# Mutating a minibinder against a DUF4325 domain-containing protein

The starting design is a three-helix minibinder of 80 residues, modelled against a DUF4325 domain-containing protein from Cellulophaga lytica. Nothing here is measured in the laboratory: all structures and effects on binding are computational predictions.

Target sequence: MKNIDISLFLNNNNAISHSQGTTLYEEIKDLPIGTYKLSFINITRTTTSFLNASIGKLAVLNPSMINSFIFESNNPRIESKINSVLRNAKNYHSHDENIENALLAI

Starting binder sequence: SEVAKKIAEIEKKLEELESLKEEYAETGSEEIRKKVKALIKEILEMIKALAEENGYDPSILLIELINLVEEFLEAIKENQ

Computed backbone of the complex, before any changes:
């Protein structure tokens, strides 16, 4: 199993921007068949923009590849964001309708 | 390309939305809440226009938007 420490990959403890996320996506999208761990242990702060551009994009474009990843975090807020991003990438079909319904409730 | 330029513009607005949503989560400001709602509407319309005018599959952009919208809804619940 190959470990990918996100802080080391980014040379940054903050995984914030969409462009940082795209950079991670480009690194992982073509990895050979295997089991991988993406570690957020050394990440102080992450955002939905970063996660959307990285693991969210991979989950949409290559669902079988994203299942080869184990996500590691010691931060419940980061873990929750990861789970939410992956859930919407895998399971929703009517996102435009769901957004419009949310706007009515806001 | 023109499509890529439009996608980049939408992605920039999604980052702006995330920042504004975080400001709402910190402050509970009704003025910021209204700005977040307006920006969500604007981004959704931009995504729809890109899809209709160019035959572009909006799925990735819609997923990015719904994730931010869900976080904003949680922030509203927490500030009630």
């Amino acid at each position: 199993m190959k470990n990918i420490d996100i802080s080391l990959f980014l040379n940054n403890n903050n995984a914030i921007s969409h462009s940082q996320g795209t950079t991670l996506y480009e690194e992982i999208k073509d990895l050979p068949i295997g089991t991988y761990k993406l570690s957020f242990i050394n990440i102080t702060r992450t955002t939905t923009s970063f996660l959307n551009a990285s693991i969210g994009k991979l989950a949409v474009l290559n669902p079988s590849m994203i299942n080869s990843f184990i996500f590691e975090s010691n931060n419940p807020r980061i873990e929750s964001k990861i789970n939410s991003v992956l859930r919407n990438a895998k399971n929703y079909h009517s996102h435009d309708e769901n957004i419009e319904n949310a706007l009515l409730a806001i | 390309s023109e499509v890529a330029k439009k996608i980049a513009e939408i992605e920039k607005k999604l980052e702006e939305l995330e920042s504004l949503k975080e400001e709402y989560a910190e402050t509970g400001s009704e003025e910021i809440r209204k700005k977040v709602k307006a920006l969500i509407k604007e981004i959704l319309e931009m995504i729809k226009a890109l899809a209709e005018e160019n035959g572009y599959d909006p799925s990735i952009l819609l997923i990015e938007l719904i994730n931010l919208v869900e976080e904003f809804l949680e922030a509203i619940k927490e500030n009630q």

The binder's first helix lies against target His18 and the stretch from Thr47 to Ser49. Its second helix meets the target's C-terminal end, from Ile99 to Ile106. Its third helix runs across the site, mixing hydrophobic contacts with polar ones to target residues such as Asn52, Lys81, Arg87 and Asn88.

Each mutant carries one mutation and is compared with the parent, the best design up to that point.

## Glu18Asn

Binder Glu18, in the first helix, rests against target Thr47, Thr48 and Ser49, hydrogen bonding to the backbone of the last two and to the Ser49 side chain. Replacing it with asparagine is predicted to be severely damaging, and the mutation is dropped.

The mutant cannot be placed on the target with confidence. Asparagine is both shorter and uncharged, and this mutant alone cannot show which difference matters.

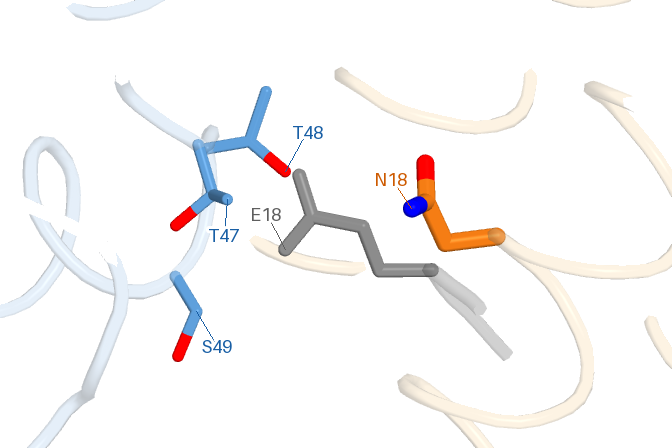
Glu18Asn beside target Thr47, Thr48 and Ser49, with the old side chain in gray, the new one in orange and target residues in blue. These views use one predicted model apiece and draw its polar contacts as dashes; the description keeps to bonds found in a majority of the models.

## Leu65Arg

In the third helix, binder Leu65 makes a hydrophobic contact with target Ile99. With arginine here, the design is expected to be a much weaker binder, so leucine stays.

No reliable binding arrangement emerges. A long, charged side chain is probably a poor partner for isoleucine, since burying a charge costs its favorable interactions with water.

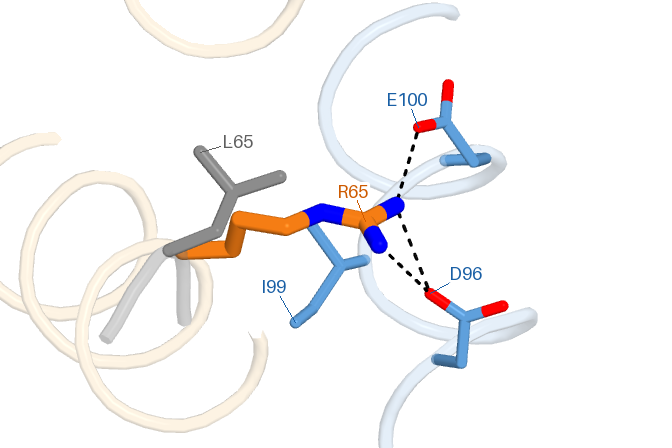
Leu65Arg with target Asp96, Ile99 and Glu100.

## Ile66Met

Binder Ile66 sits among target Asn88, His95, Asn98 and Ile99. The change to methionine is predicted to be damaging and is not kept.

Met66 retains these partners except Asn88. Binder Ser59 gains target Tyr92, while binder Ile63 loses target His95 and binder Arg33 loses its hydrogen bond to target Ile106. The longer side chain may fit less comfortably and disturb its neighbors.

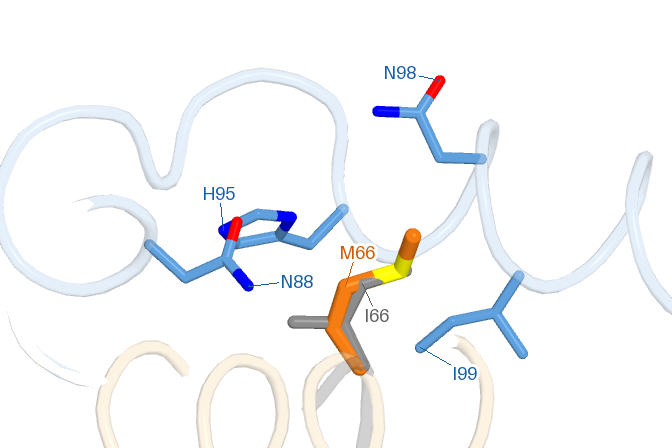
Ile66Met with target Asn88, His95, Asn98 and Ile99.

## Glu71Thr

Further along the third helix, binder Glu71 hydrogen bonds to target Thr48 and forms a salt bridge with target Lys81. The threonine mutant is expected to bind far more weakly, and the parent stands.

Its position on the target is uncertain. Threonine has no charge to pair with the lysine and probably lacks the reach to link these two parts of the target.

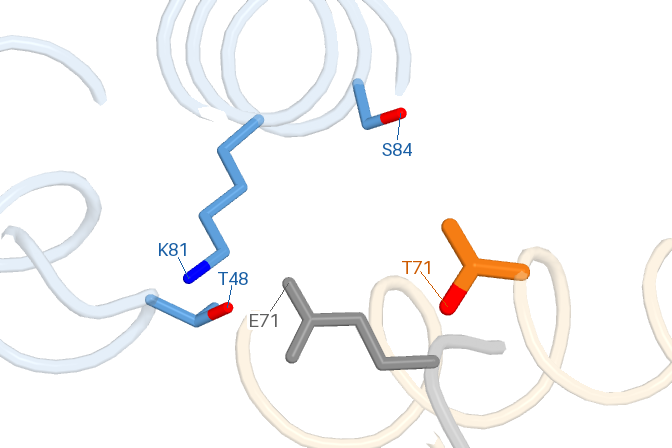
Glu71Thr with target Thr48, Lys81 and Ser84.

## Glu70Arg

Binder Glu70 forms a salt bridge with target Arg87 and a hydrogen bond with target Asn88. Reversing its charge with arginine is predicted to be highly damaging, so glutamate remains.

Arg70 still hydrogen bonds to Asn88, but the salt bridge is gone, and contacts shift in the other helices. The likely problem is that a positive side chain now occupies the place next to a positive target residue.

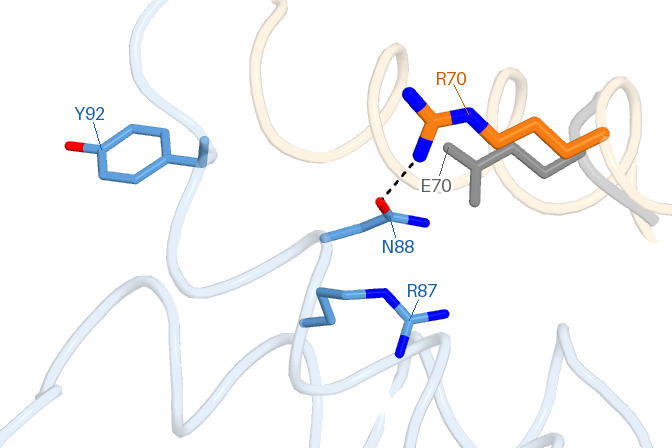
Glu70Arg with target Arg87, Asn88 and Tyr92.

## Leu44Val

From the second helix, binder Leu44 leans against target Ile99 and Glu100. Shortening it to valine is predicted to be tolerated. With no clear gain, the parent is retained.

Val44 only grazes Ile99. Binder Ser59 and Ile63 pick up target Tyr92 and Val60, respectively, while some other contacts lapse. Leucine's full reach appears dispensable, or its loss is offset elsewhere.

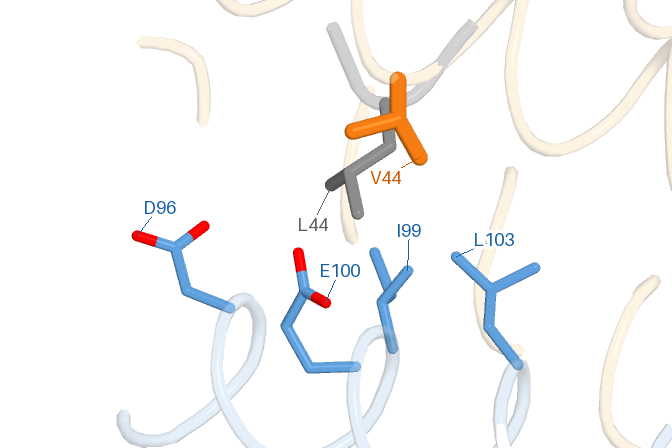
Leu44Val with target Asp96, Ile99, Glu100 and Leu103.

## Leu65Ile

Binder Leu65, which touches target Ile99, now becomes its isomer, isoleucine. The result is expected to be a weaker binder and is set aside.

Ile65 has no consistent contact with the target, and binder Leu44 and Leu62 lose target Glu100 and Asp96, respectively. Isoleucine branches closer to the backbone than leucine does. Together with the arginine result, this suggests that the position needs the right shape as well as hydrophobicity.

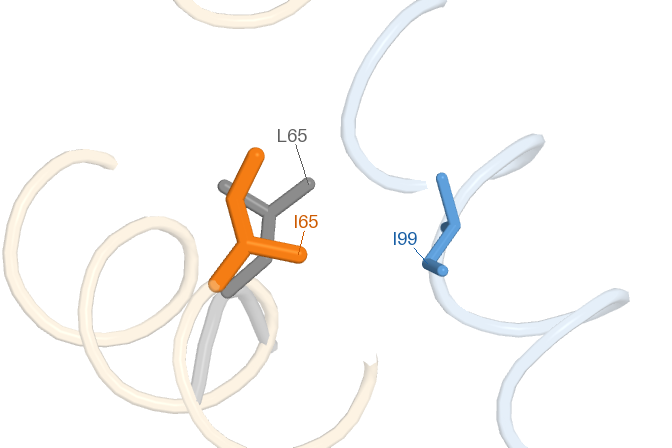
Leu65Ile with target Ile99.

## Glu18Asp

Binder Glu18, with its hydrogen bonds to target Thr48 and Ser49, is shortened to aspartate. This mutation is predicted to be advantageous, and the mutant becomes the parent.

Asp18 bonds to the backbone and side chain of Ser49, giving up the other contacts. Binder Glu22 switches its salt bridge from target Arg45 to Lys81, and binder Lys37 replaces Arg33 in bonding to the target Ile106 backbone.

Aspartate and asparagine are nearly the same size, so their opposite outcomes point to the carboxylate. Target Ser49 lies near the start of a helix, where exposed backbone NH groups often welcome a negative charge. The shorter acid may hold that charge in place more easily than glutamate.

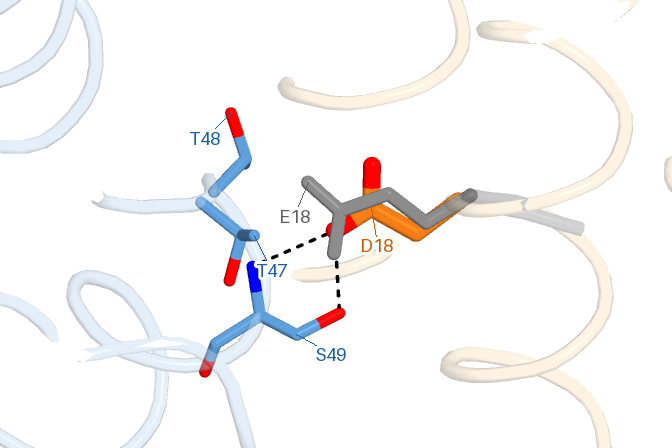
Glu18Asp with target Thr47, Thr48 and Ser49.

## Glu11Ile

Binder Glu11 lies against target His18 without a hydrogen bond to it. With isoleucine in its place, the design is expected to be a stronger binder, and this mutant takes over as parent, carrying Asp18 along.

Ile11 touches the same histidine and the other contacts are unchanged, so contacts alone do not explain the gain. A nonpolar side chain may cover the ring better than a charge that makes no bond there.

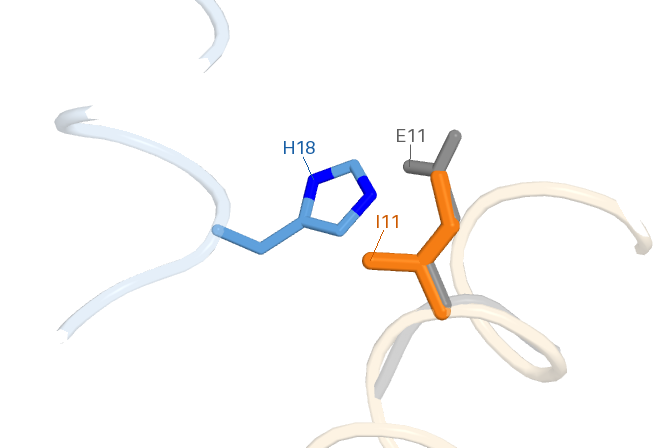
Glu11Ile with target His18.

## Asn67Thr

Binder Asn67 hydrogen bonds to target Asn52 and Asn88 and touches Val85. Threonine is predicted to be tolerated here, leaving the parent unchanged.

Thr67 keeps the Asn88 bond and the Val85 contact, loses Asn52 and adds contact with target Thr48. A compact polar side chain seems able to do much the same job.

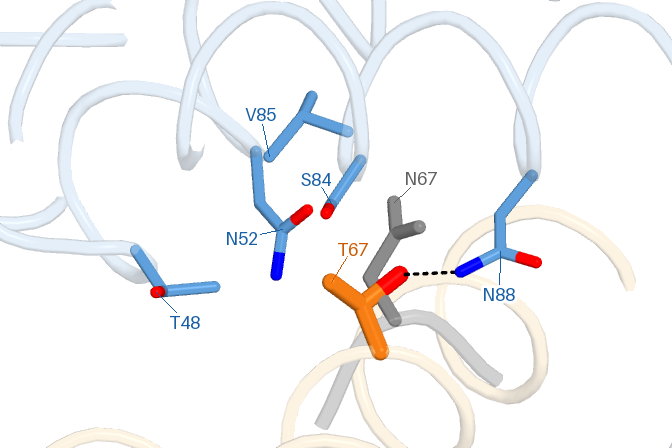
Asn67Thr with target Thr48, Asn52, Ser84, Val85 and Asn88.

## Ile60Val

Near the start of the third helix, binder Ile60 meets target Val60 and Leu61. Trimming it to valine makes no appreciable difference to predicted binding, and the mutation is not adopted.

The valine reaches both partners, and binder Ile63 now also touches target Val60. This hydrophobic patch apparently does not need isoleucine's extra carbon.

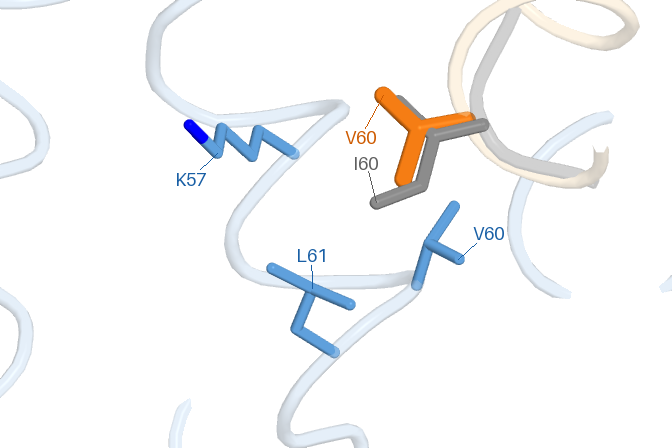
Ile60Val with target Lys57, Val60 and Leu61.

## Asn54Asp

Binder Asn54, in the second helix, has no lasting contact with the target. Aspartate is predicted to be tolerated, and the parent stays as it is.

Asp54 also makes no consistent contact. The added charge is probably too far from the target to matter.

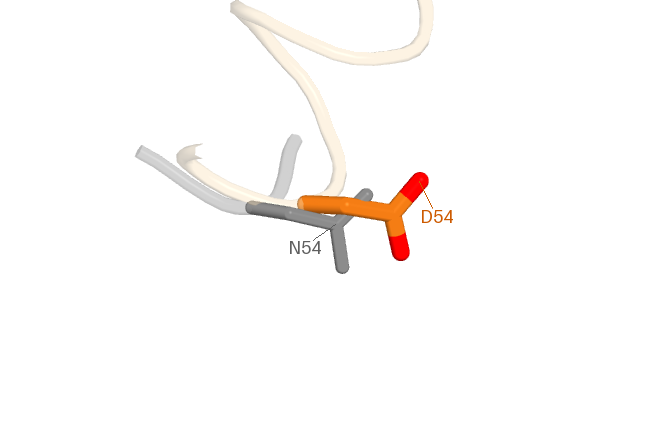
Asn54Asp, with no target residue close enough to be drawn.

## Leu14Met

Binder Leu14 only brushes target Ser49. The methionine mutant is expected to bind about as well as the parent and is not carried forward.

Met14 remains just as marginal. Binder Ile63 trades target Asn88 and Ala89 for Val60, and binder Lys37 loses its bond to target Ile106, with little apparent net effect.

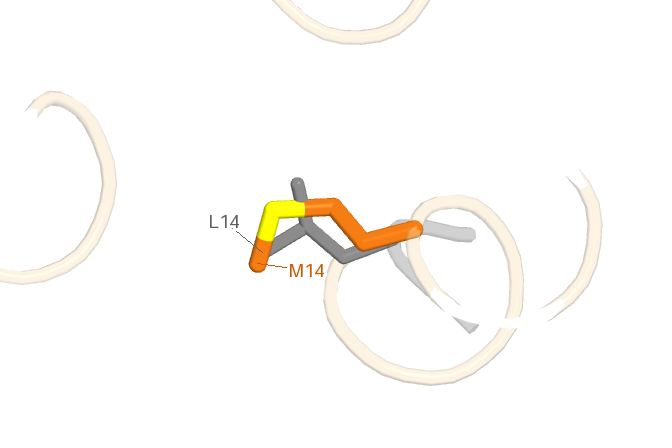
Leu14Met, with no target residue near enough to appear.

## Asp18Thr

Binder Asp18 hydrogen bonds to the backbone and side chain of target Ser49. A threonine here is expected to make a far weaker binder, so aspartate is kept.

Thr18 makes only glancing contact with target Thr47 and Ser49, and the hydrogen bonds disappear. Both neutral replacements at this position fare badly, strengthening the inference that the site favors a carboxylate.

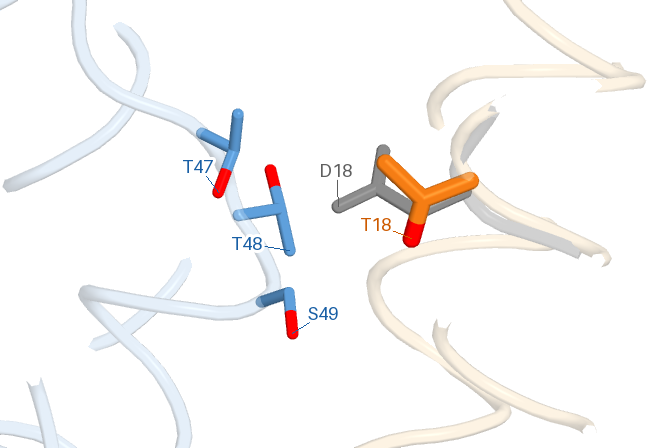
Asp18Thr with target Thr47, Thr48 and Ser49.

## Leu68Ile

Binder Leu68 rests against target Thr48. Exchanging it for isoleucine is predicted to be tolerated, though without a gain that would displace the parent.

Ile68 keeps that contact. In the second helix, binder Lys37 and Ile40 let go of target Leu103, while binder Leu44 gains target Leu103 and Leu104. The swap that is damaging at position 65 seems to fit here, showing how much surroundings matter.

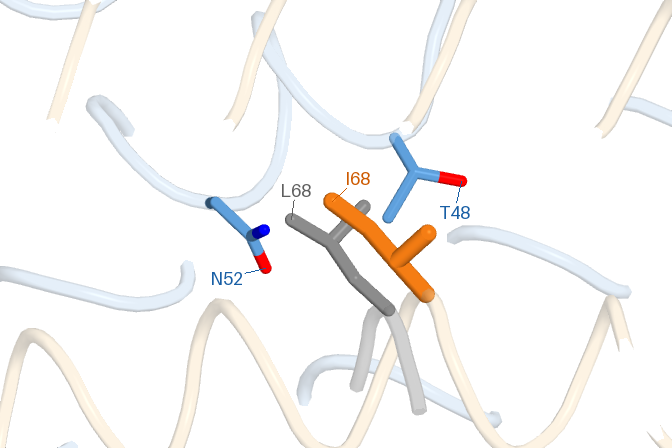
Leu68Ile with target Thr48 and Asn52.

## Asn67Arg

Binder Asn67, which links target Asn52 and Asn88 beside Val85, is replaced by arginine. The prediction is that this is severely damaging, and asparagine stays.

The model finds no dependable placement for the mutant. Since threonine is accepted, the likely explanation is that this enclosed spot cannot accommodate a large, charged side chain.

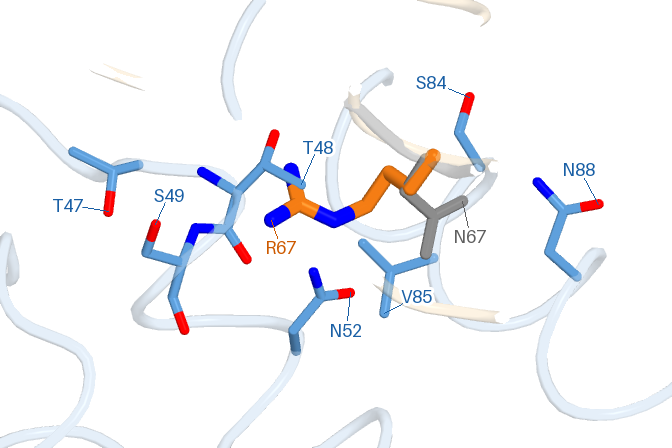
Asn67Arg laid onto the parent's pose, with target Thr47, Thr48, Ser49, Asn52, Ser84, Val85 and Asn88.

## Leu44Tyr

In the current parent, binder Leu44 touches target Asp96, Ile99 and Glu100. Enlarging it to tyrosine leaves predicted binding about the same, and leucine is retained.

Tyr44 contacts target Ile99, Glu100 and Leu103 and hydrogen bonds to Glu100. However, binder Lys48 loses its salt bridge to that glutamate, and binder Lys37 loses Leu103. Gains and losses may cancel. As with valine, the position appears forgiving of size.

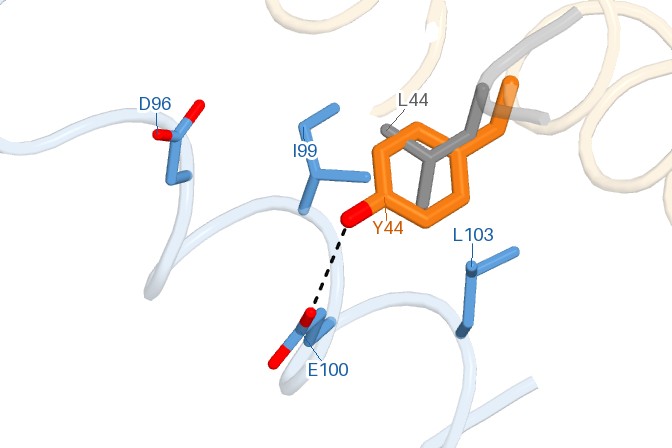
Leu44Tyr with target Asp96, Ile99, Glu100 and Leu103.

## Ile66Asn

Binder Ile66, surrounded by target Asn88, His95, Asn98 and Ile99, becomes asparagine. This polar replacement is predicted to be tolerated, and the parent is unchanged.

Asn66 hydrogen bonds to His95 and Asn98 and still touches Ile99, perhaps making up for lost hydrophobic contact. Like methionine, it loses Asn88, so that loss alone cannot explain methionine's result. Compactness may matter more than hydrophobicity here.

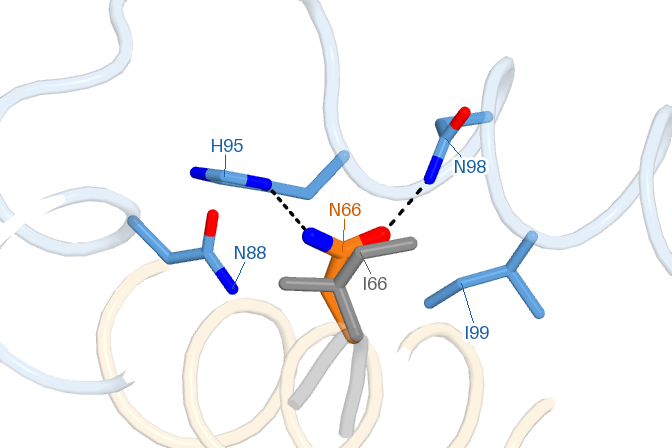
Ile66Asn with target Asn88, His95, Asn98 and Ile99.

## The final design

The best design carries Glu11Ile + Glu18Asp. It is expected to be a much stronger binder than the starting design, and its interface is predicted with confidence.

Final binder sequence: SEVAKKIAEIIKKLEELDSLKEEYAETGSEEIRKKVKALIKEILEMIKALAEENGYDPSILLIELINLVEEFLEAIKENQ

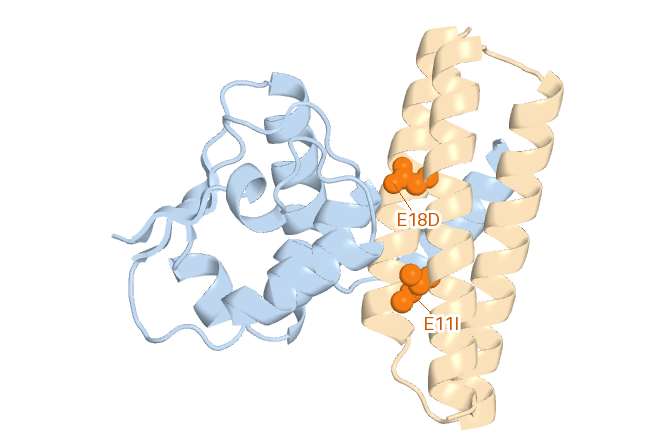
The final complex, with the target in pale blue, the binder in pale orange and the side chains that differ from the start as orange spheres.

## What this target wants from a binder

The predictions favor well-placed acidic side chains: binder position 18 at target Ser49, preferably as aspartate, binder Glu70 at target Arg87, and binder Glu71 between target Thr48 and Lys81. Every mutation that removes one of these negative charges carries a large predicted penalty.

They also favor isoleucine over glutamate at binder position 11, against target His18, and leucine at position 65, against target Ile99. Binder positions 66 and 67 appear to need compact side chains, with isoleucine or asparagine at the former and asparagine or threonine at the latter. Positions 14, 44, 54, 60 and 68 accept the replacements tried without clear benefit.

The changes to avoid, on these predictions, are neutral residues at binder positions 18 and 71, arginine at 65, 67 or 70, isoleucine at 65 and methionine at 66.